# Minibinder design against TsaE

The target is tRNA threonylcarbamoyladenosine biosynthesis protein TsaE from a Woeseiaceae bacterium.

Target sequence: MNIKLFLKNEQSTNLLGLIFTKILNSHKEGLVVSLKGEMGSGKTTLVRAIIKELGHVGSVPSPTYTLIEPYRISNKPIYHIDLYRIEEDLELEFIGWNDFEANSLIFIEWPERVHRVYKSSDIMIDFDLDIEGRKVKIKSMSSKGTSLIKNIESEIKLQKNIIIL

Starting binder, 78 residues: GYILRLIREFRKTKKRGAKLDVIRPDGLRVSFYVIRRKSGKLVFHVLIRDPQGMIRLLLIDSAEDLEAYYEEVARKAQ

Backbone model:
Amino acid sequence: MNIKLFLKNEQSTNLLGLIFTKILNSHKEGLVVSLKGEMGSGKTTLVRAIIKELGHVGSVPSPTYTLIEPYRISNKPIYHIDLYRIEEDLELEFIGWNDFEANSLIFIEWPERVHRVYKSSDIMIDFDLDIEGRKVKIKSMSSKGTSLIKNIESEIKLQKNIIIL
Amino acid sequence: GYILRLIREFRKTKKRGAKLDVIRPDGLRVSFYVIRRKSGKLVFHVLIRDPQGMIRLLLIDSAEDLEAYYEEVARKAQ
Repeated sequence: MNIKLFLKNEQSTNLLGLIFTKILNSHKEGLVVSLKGEMGSGKTTLVRAIIKELGHVGSVPSPTYTLIEPYRISNKPIYHIDLYRIEEDLELEFIGWNDFEANSLIFIEWPERVHRVYKSSDIMIDFDLDIEGRKVKIKSMSSKGTSLIKNIESEIKLQKNIIIL
Repeated sequence: GYILRLIREFRKTKKRGAKLDVIRPDGLRVSFYVIRRKSGKLVFHVLIRDPQGMIRLLLIDSAEDLEAYYEEVARKAQ
């Protein structure tokens, strides 16, 4: 299953983040959300919006140089991971890839840098730059991902500020 | 010290990486990694697992800094 969206501006990205958070708050299982797109395409903006709406107080720095930014919100472990600077798949062993708690919410930027990570996703979000905004494709990669994307699509249809393509 | 000697020996090998684990009485599990990139450059990571399973990653700039961090971890293990 996939949905195609147009996000006019940062406010639209933040609204998408709010919608994701609404659905994620009722989801107790672990989830892997991977984000593809060029630098500056809106990946980090979306993840920041979600983490803040989930209840994080404080900064949400980009993990490009730190590789992992950990958060714990209401006993749920959350990891924001950026693989842009990873040079080899062996390096995944050194970030604790196999040791995350089963209920973890994991956001991965640049999943295509390591194919193993790319294929472990439940949801893939692909940001494509456009002159007038962003084209965003949200694709399910698992049955869990399909269930969540259906709920996200239903919430989007209730909004006026996100365009379904 | 100990870490610097281990890194010196690691440099003599062709191994891609090495790990040292420290398990503290307070339940922290700390893994010290040295990684050899294809360029030959060494990269140093410290992976910290708390008793609740939360993972934190520290990127360490040098062998000397890794040694200093090991000494801090080992000191608190006493």

All structures and outcomes here are computed predictions, untested by experiment.

## The binder's sheet and its contact face

The first candidate carries H45F, in binder strand 3, and the modelled interaction gets much stronger. The histidine only grazes target Leu67 and Phe94, whereas the phenylalanine settles against target Leu67, Ile86, Glu91 and Ile95. A nonpolar ring probably suits this largely hydrophobic patch better than a polar one. This candidate becomes the current lead.

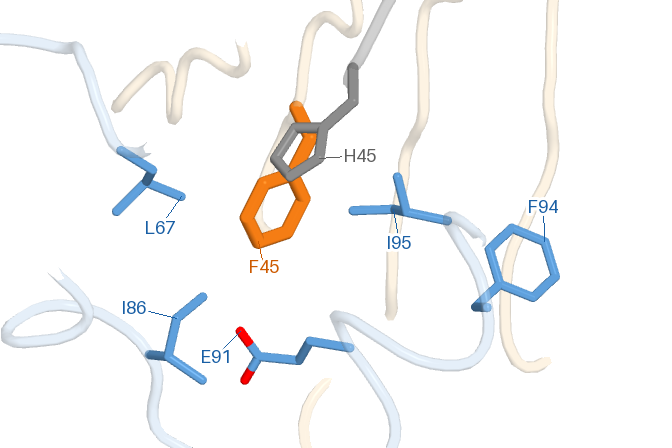
H45F, with the old side chain in gray, the new one in orange, and target Leu67, Ile86, Glu91, Phe94 and Ile95 in blue. Here and below, any dashes link polar atoms that lie close in one sampled model; the description keeps to bonds found in a majority of the models.

Together, L47S in strand 3 and R56A and L57H in strand 4 are predicted to weaken binding greatly. Binder Ser47 loses contact with target Ile95, and binder Ala56 cannot keep the salt bridge to target Glu69. Binder His57 still touches target Leu67 and Ile68 but lacks the leucine's backbone hydrogen bonds to them. Any of these losses could contribute.

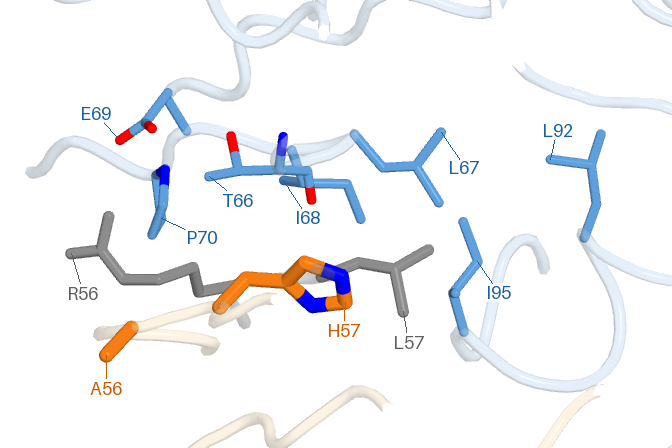
L57H and R56A near target Leu67, Ile68, Glu69, Pro70 and Ile95.

With R37H in strand 2, V43S in strand 3 and Q52R in a loop, the modelled interaction gets weaker. Binder His37 hydrogen-bonds to target Asp89 but gives up the arginine's salt bridges to target Glu87 and Glu91. Binder Arg52 brings a positive charge close to target Arg72, while binder position 43 stays peripheral. Both lost attraction and added repulsion are plausible causes.

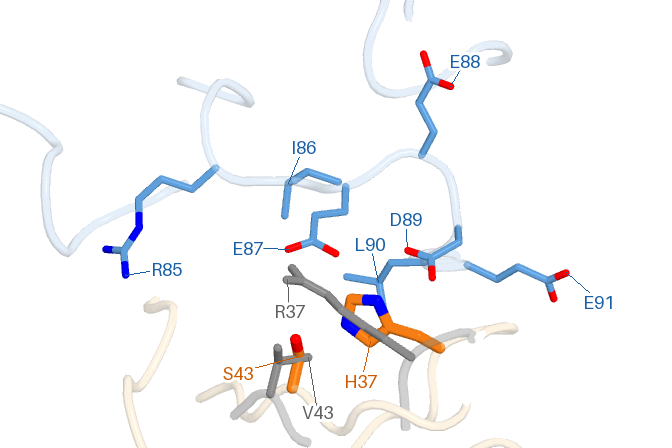
R37H and V43S beside the target stretch from Arg85 to Glu91.

## The rim of the interface and strand 4

G17L, in strand 1, leaves predicted binding about the same. The glycine only brushes target Phe94, and the leucine finds no lasting partner. Elsewhere the binder gains contact with target Phe94 and loses some with target Ile95. The current lead still carries H45F alone.

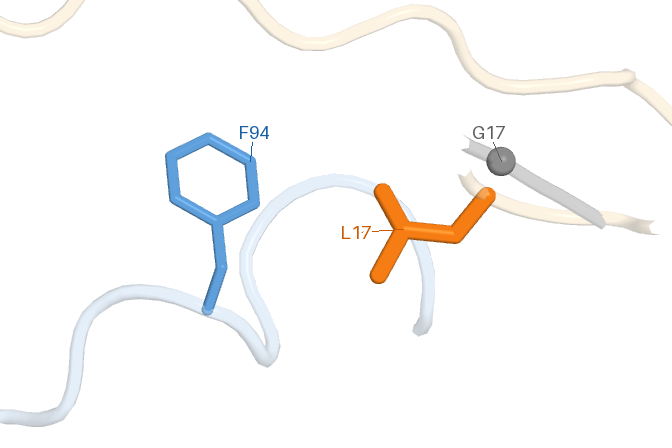
G17L shown with target Phe94.

The next candidate combines G17L with I60F in strand 4 and D61E in the following loop, and is predicted to strengthen binding. Binder Phe60 rests against target Tyr65, which the isoleucine hardly reaches. Binder Glu61 loses the aspartate's salt bridge to target Arg85, and binder Leu17 again has no stable contact. Since G17L alone is neutral, the gain probably involves the other mutations, though their effects cannot be separated here. All three are carried into the current lead.

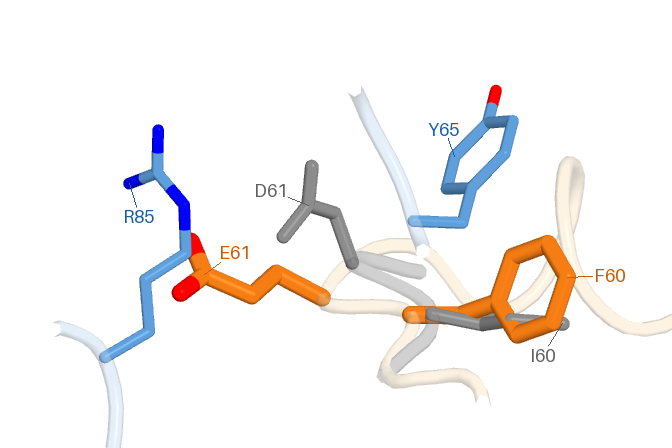
D61E and I60F with target Tyr65 and Arg85.

K19R in strand 1, with R56K and L59M in strand 4, makes no appreciable difference to the modelled interaction. Binder position 19 has no persistent target contact either way. Binder Lys56 keeps the salt bridge to target Glu69, and binder Met59 keeps the backbone hydrogen bond to target Tyr65 and the packing against target Leu67 and Arg85. These conservative replacements appear to do the same jobs, and none is kept.

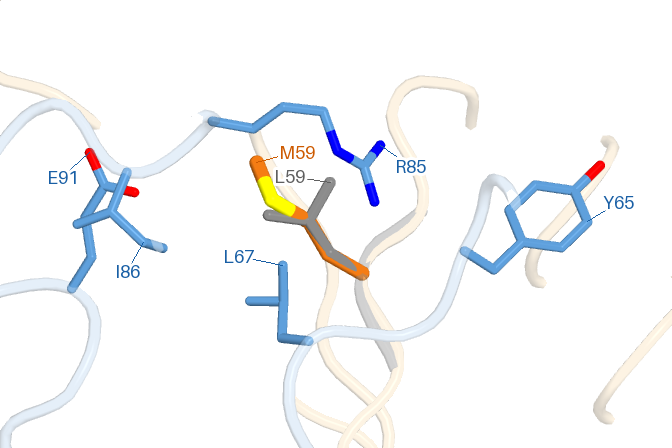
L59M among target Tyr65, Leu67, Arg85, Ile86 and Glu91.

Predicted binding holds steady with the loop mutation Q52D. Glutamine and aspartate both sit at the fringe of target Arg72 and Glu101, and the new negative charge forms no salt bridge. The current lead is unchanged.

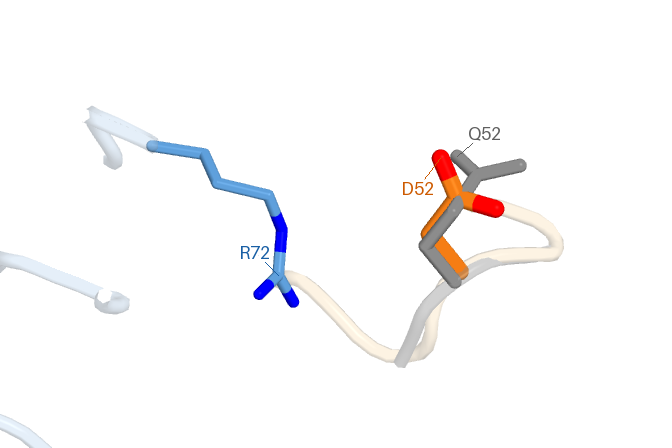
Q52D next to target Arg72.

M54L, in strand 4, has little effect on the modelled interaction and is not adopted. The leucine covers target Pro70, Arg72, Pro77 and Tyr79 as the methionine does, missing only target Tyr71. Either nonpolar side chain seems adequate for this surface.

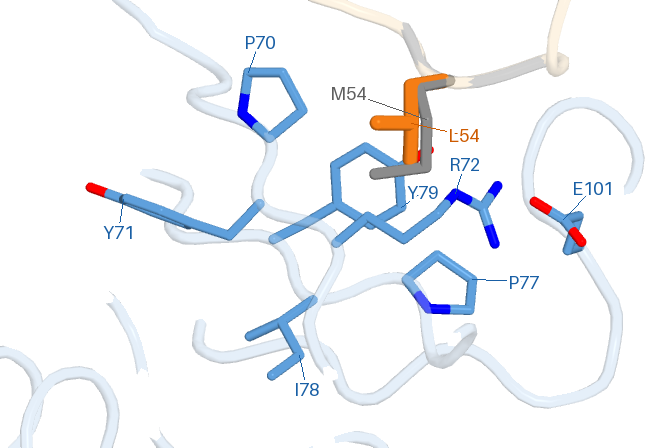
M54L with target Pro70, Tyr71, Arg72, Pro77 and Tyr79.

After L47V, in strand 3, predicted binding is essentially unchanged. The shorter valine still reaches target Phe94, the leucine's partner in the current lead, which may explain the tolerance. The binder keeps Leu47.

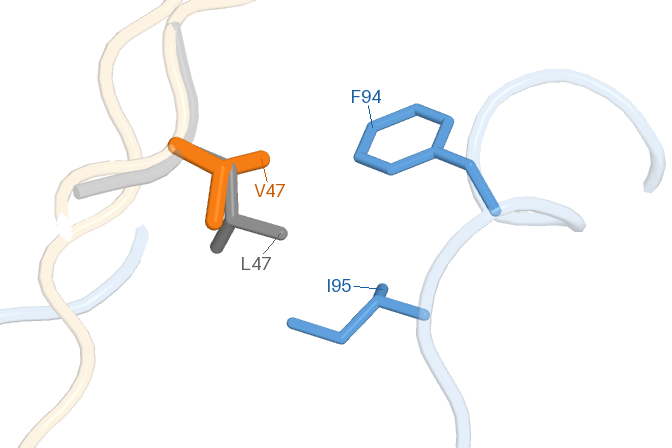
L47V beside target Phe94 and Ile95.

Three strand 4 mutations, G53E, M54S and F60E, make the modelled interaction much weaker. Binder Ser54 trades the methionine's broad packing for a hydrogen bond to target Glu69. Binder Glu60 loses the ring's contact with target Tyr65, and binder Glu53 only skims target Ile68 and Pro70. The whole binder shifts, and its Phe45 leaves target Leu67. Lost nonpolar packing may unseat the strand, but no single mutation can be blamed.

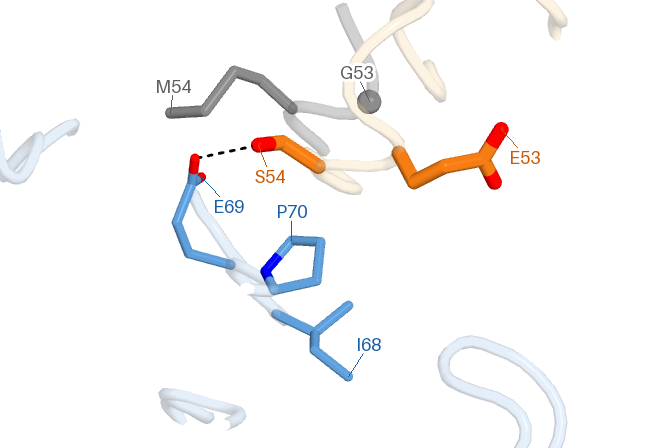
M54S and G53E near target Ile68, Glu69 and Pro70, with the old binder superimposed on the new pose.

## The target's acidic stretch and Tyr65 loop

On its own, R37H is predicted to weaken binding. Binder Arg37 forms salt bridges with target Glu87 and Glu91 and a hydrogen bond to the backbone of target Arg85. The histidine merely lies against target Glu88 and Glu91. A long, positive side chain probably suits this acidic stretch better than a short, mostly neutral one, and new salt bridges from binder Lys41 and Glu61 apparently do not compensate.

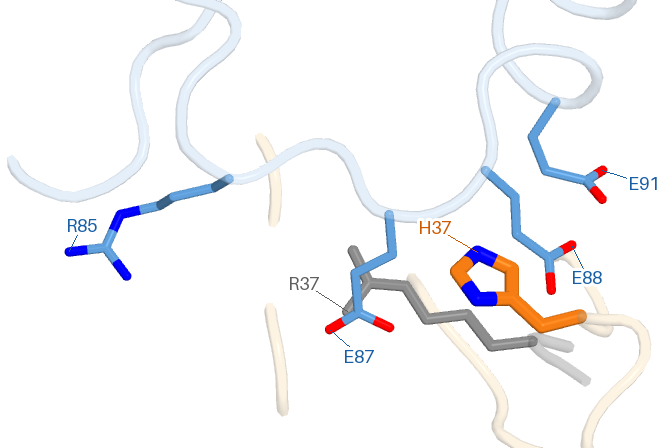
R37H with target Arg85, Glu87, Glu88 and Glu91.

When strand 4 takes L58Q, the modelled interaction gets weaker. The leucine lies against target Tyr65 and Thr66, while the glutamine makes only glancing contact. Binder Phe60 also loses touch with target Tyr65. The leucine's nonpolar bulk may help hold this part of the strand against the target loop.

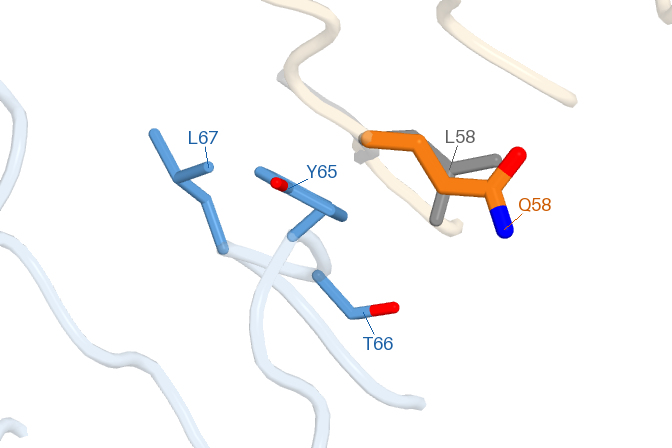
L58Q alongside target Tyr65, Thr66 and Leu67.

F60N, further along the strand, leaves predicted binding level with the current lead and is not carried forward. The asparagine still sits against target Tyr65, and binder Asp65 and Tyr69 gain target contacts while binder Arg37 and Phe45 lose some. An aromatic ring therefore seems unnecessary at binder position 60, which cautions against crediting the earlier gain to ring stacking.

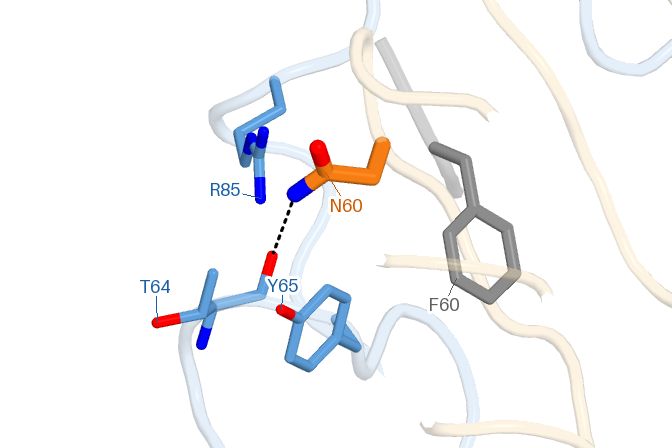
F60N with target Thr64, Tyr65 and Arg85.

K38N, in the loop after strand 2, is predicted to weaken binding sharply. The local contacts do not explain this, since the asparagine keeps the lysine's packing and backbone hydrogen bond with target Glu88 and adds another hydrogen bond. The cost may be indirect, as binder Phe45 loses its packing against target Leu67, Ile86 and Glu91.

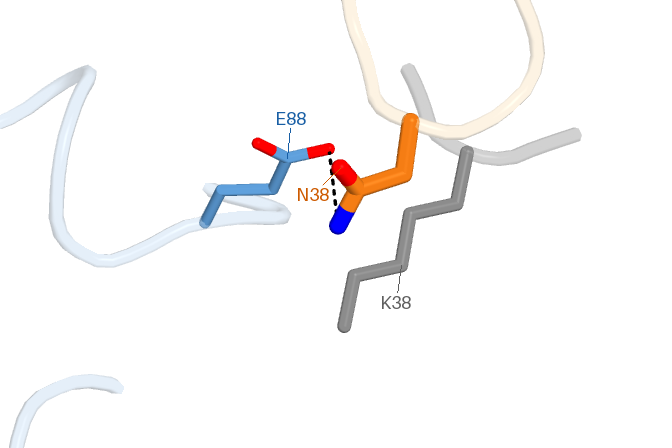
K38N beside target Glu88.

## The hydrophobic centre and its surroundings

A candidate with I35R in strand 2 and M54L and L59W in strand 4 gives a far weaker modelled interaction. The binder cannot be placed reliably, so its new contacts are unknown. In the current lead, binder Ile35 meets target Glu91 and Phe94, and binder Leu59 meets target Leu67 and Arg85. Because M54L alone is neutral, the arginine's charge or the tryptophan's bulk is the likelier cause.

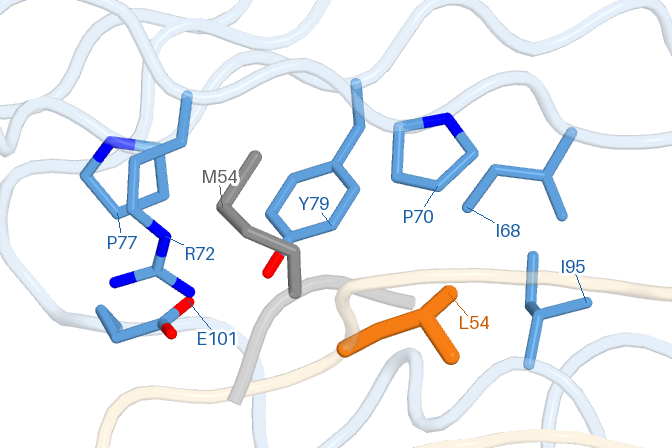
M54L shown with target Ile68, Pro70, Arg72, Pro77 and Tyr79.

With F45N, in strand 3, predicted binding becomes much weaker. The phenylalanine spans target Leu67, Ile86, Glu91, Leu92 and Phe94, whereas the asparagine offers only a hydrogen bond to the backbone of target Phe94. Binder Ile35 and Arg37 also stop packing against target Glu91. Together with the histidine comparison, this suggests that the patch favors a large nonpolar side chain.

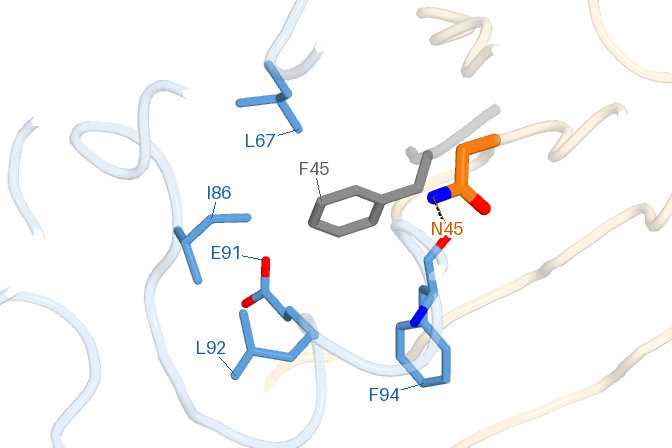
F45N among target Leu67, Ile86, Glu91, Leu92 and Phe94.

## The whole interface

The best design carries G17L, H45F, I60F and D61E. It is predicted to bind much more strongly than the starting binder, and its interface is modelled with confidence.

Final binder: GYILRLIREFRKTKKRLAKLDVIRPDGLRVSFYVIRRKSGKLVFFVLIRDPQGMIRLLLFESAEDLEAYYEEVARKAQ

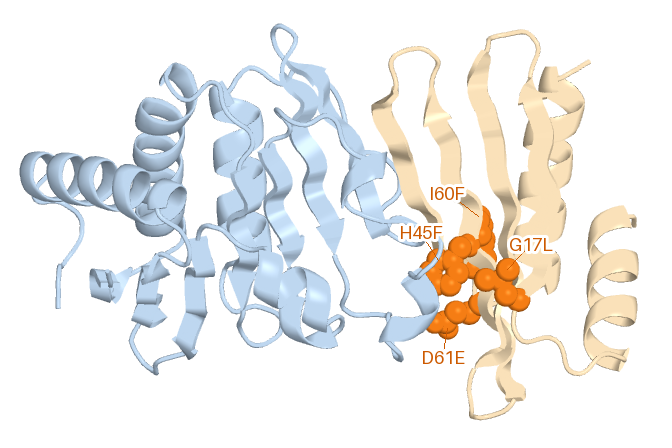
The final complex, with the target in pale blue, the binder in pale orange and the side chains changed by G17L, H45F, I60F and D61E as orange spheres.

The predictions favor a sheet with a hydrophobic centre. Binder Phe45 is the clearest anchor, covering the patch around target Leu67, Ile86 and Phe94, with binder Tyr33, Ile35 and Leu47 also meeting that Phe94. Strand 4 pairs with the target backbone through binder Leu57 and Leu59. Along it, the predictions favor nonpolar side chains such as methionine or leucine at binder position 54 and leucine at 58, while either phenylalanine or asparagine at 60 can meet target Tyr65.

Around this centre, the predictions favor positive binder residues facing target acids: Arg37 toward Glu87 and Glu91, Lys38 beside Glu88, and arginine or lysine at 56 toward Glu69. Binder positions 17 and 19 appear to matter little. The clearest changes to avoid are polar replacements for binder Phe45 or Leu58 and shorter, neutral replacements for binder Arg37 or Lys38. On the less certain evidence of combined mutations, the predictions also disfavor stripping nonpolar packing from strand 4, adding charge or bulk beside the centre, and placing a positive charge near target Arg72.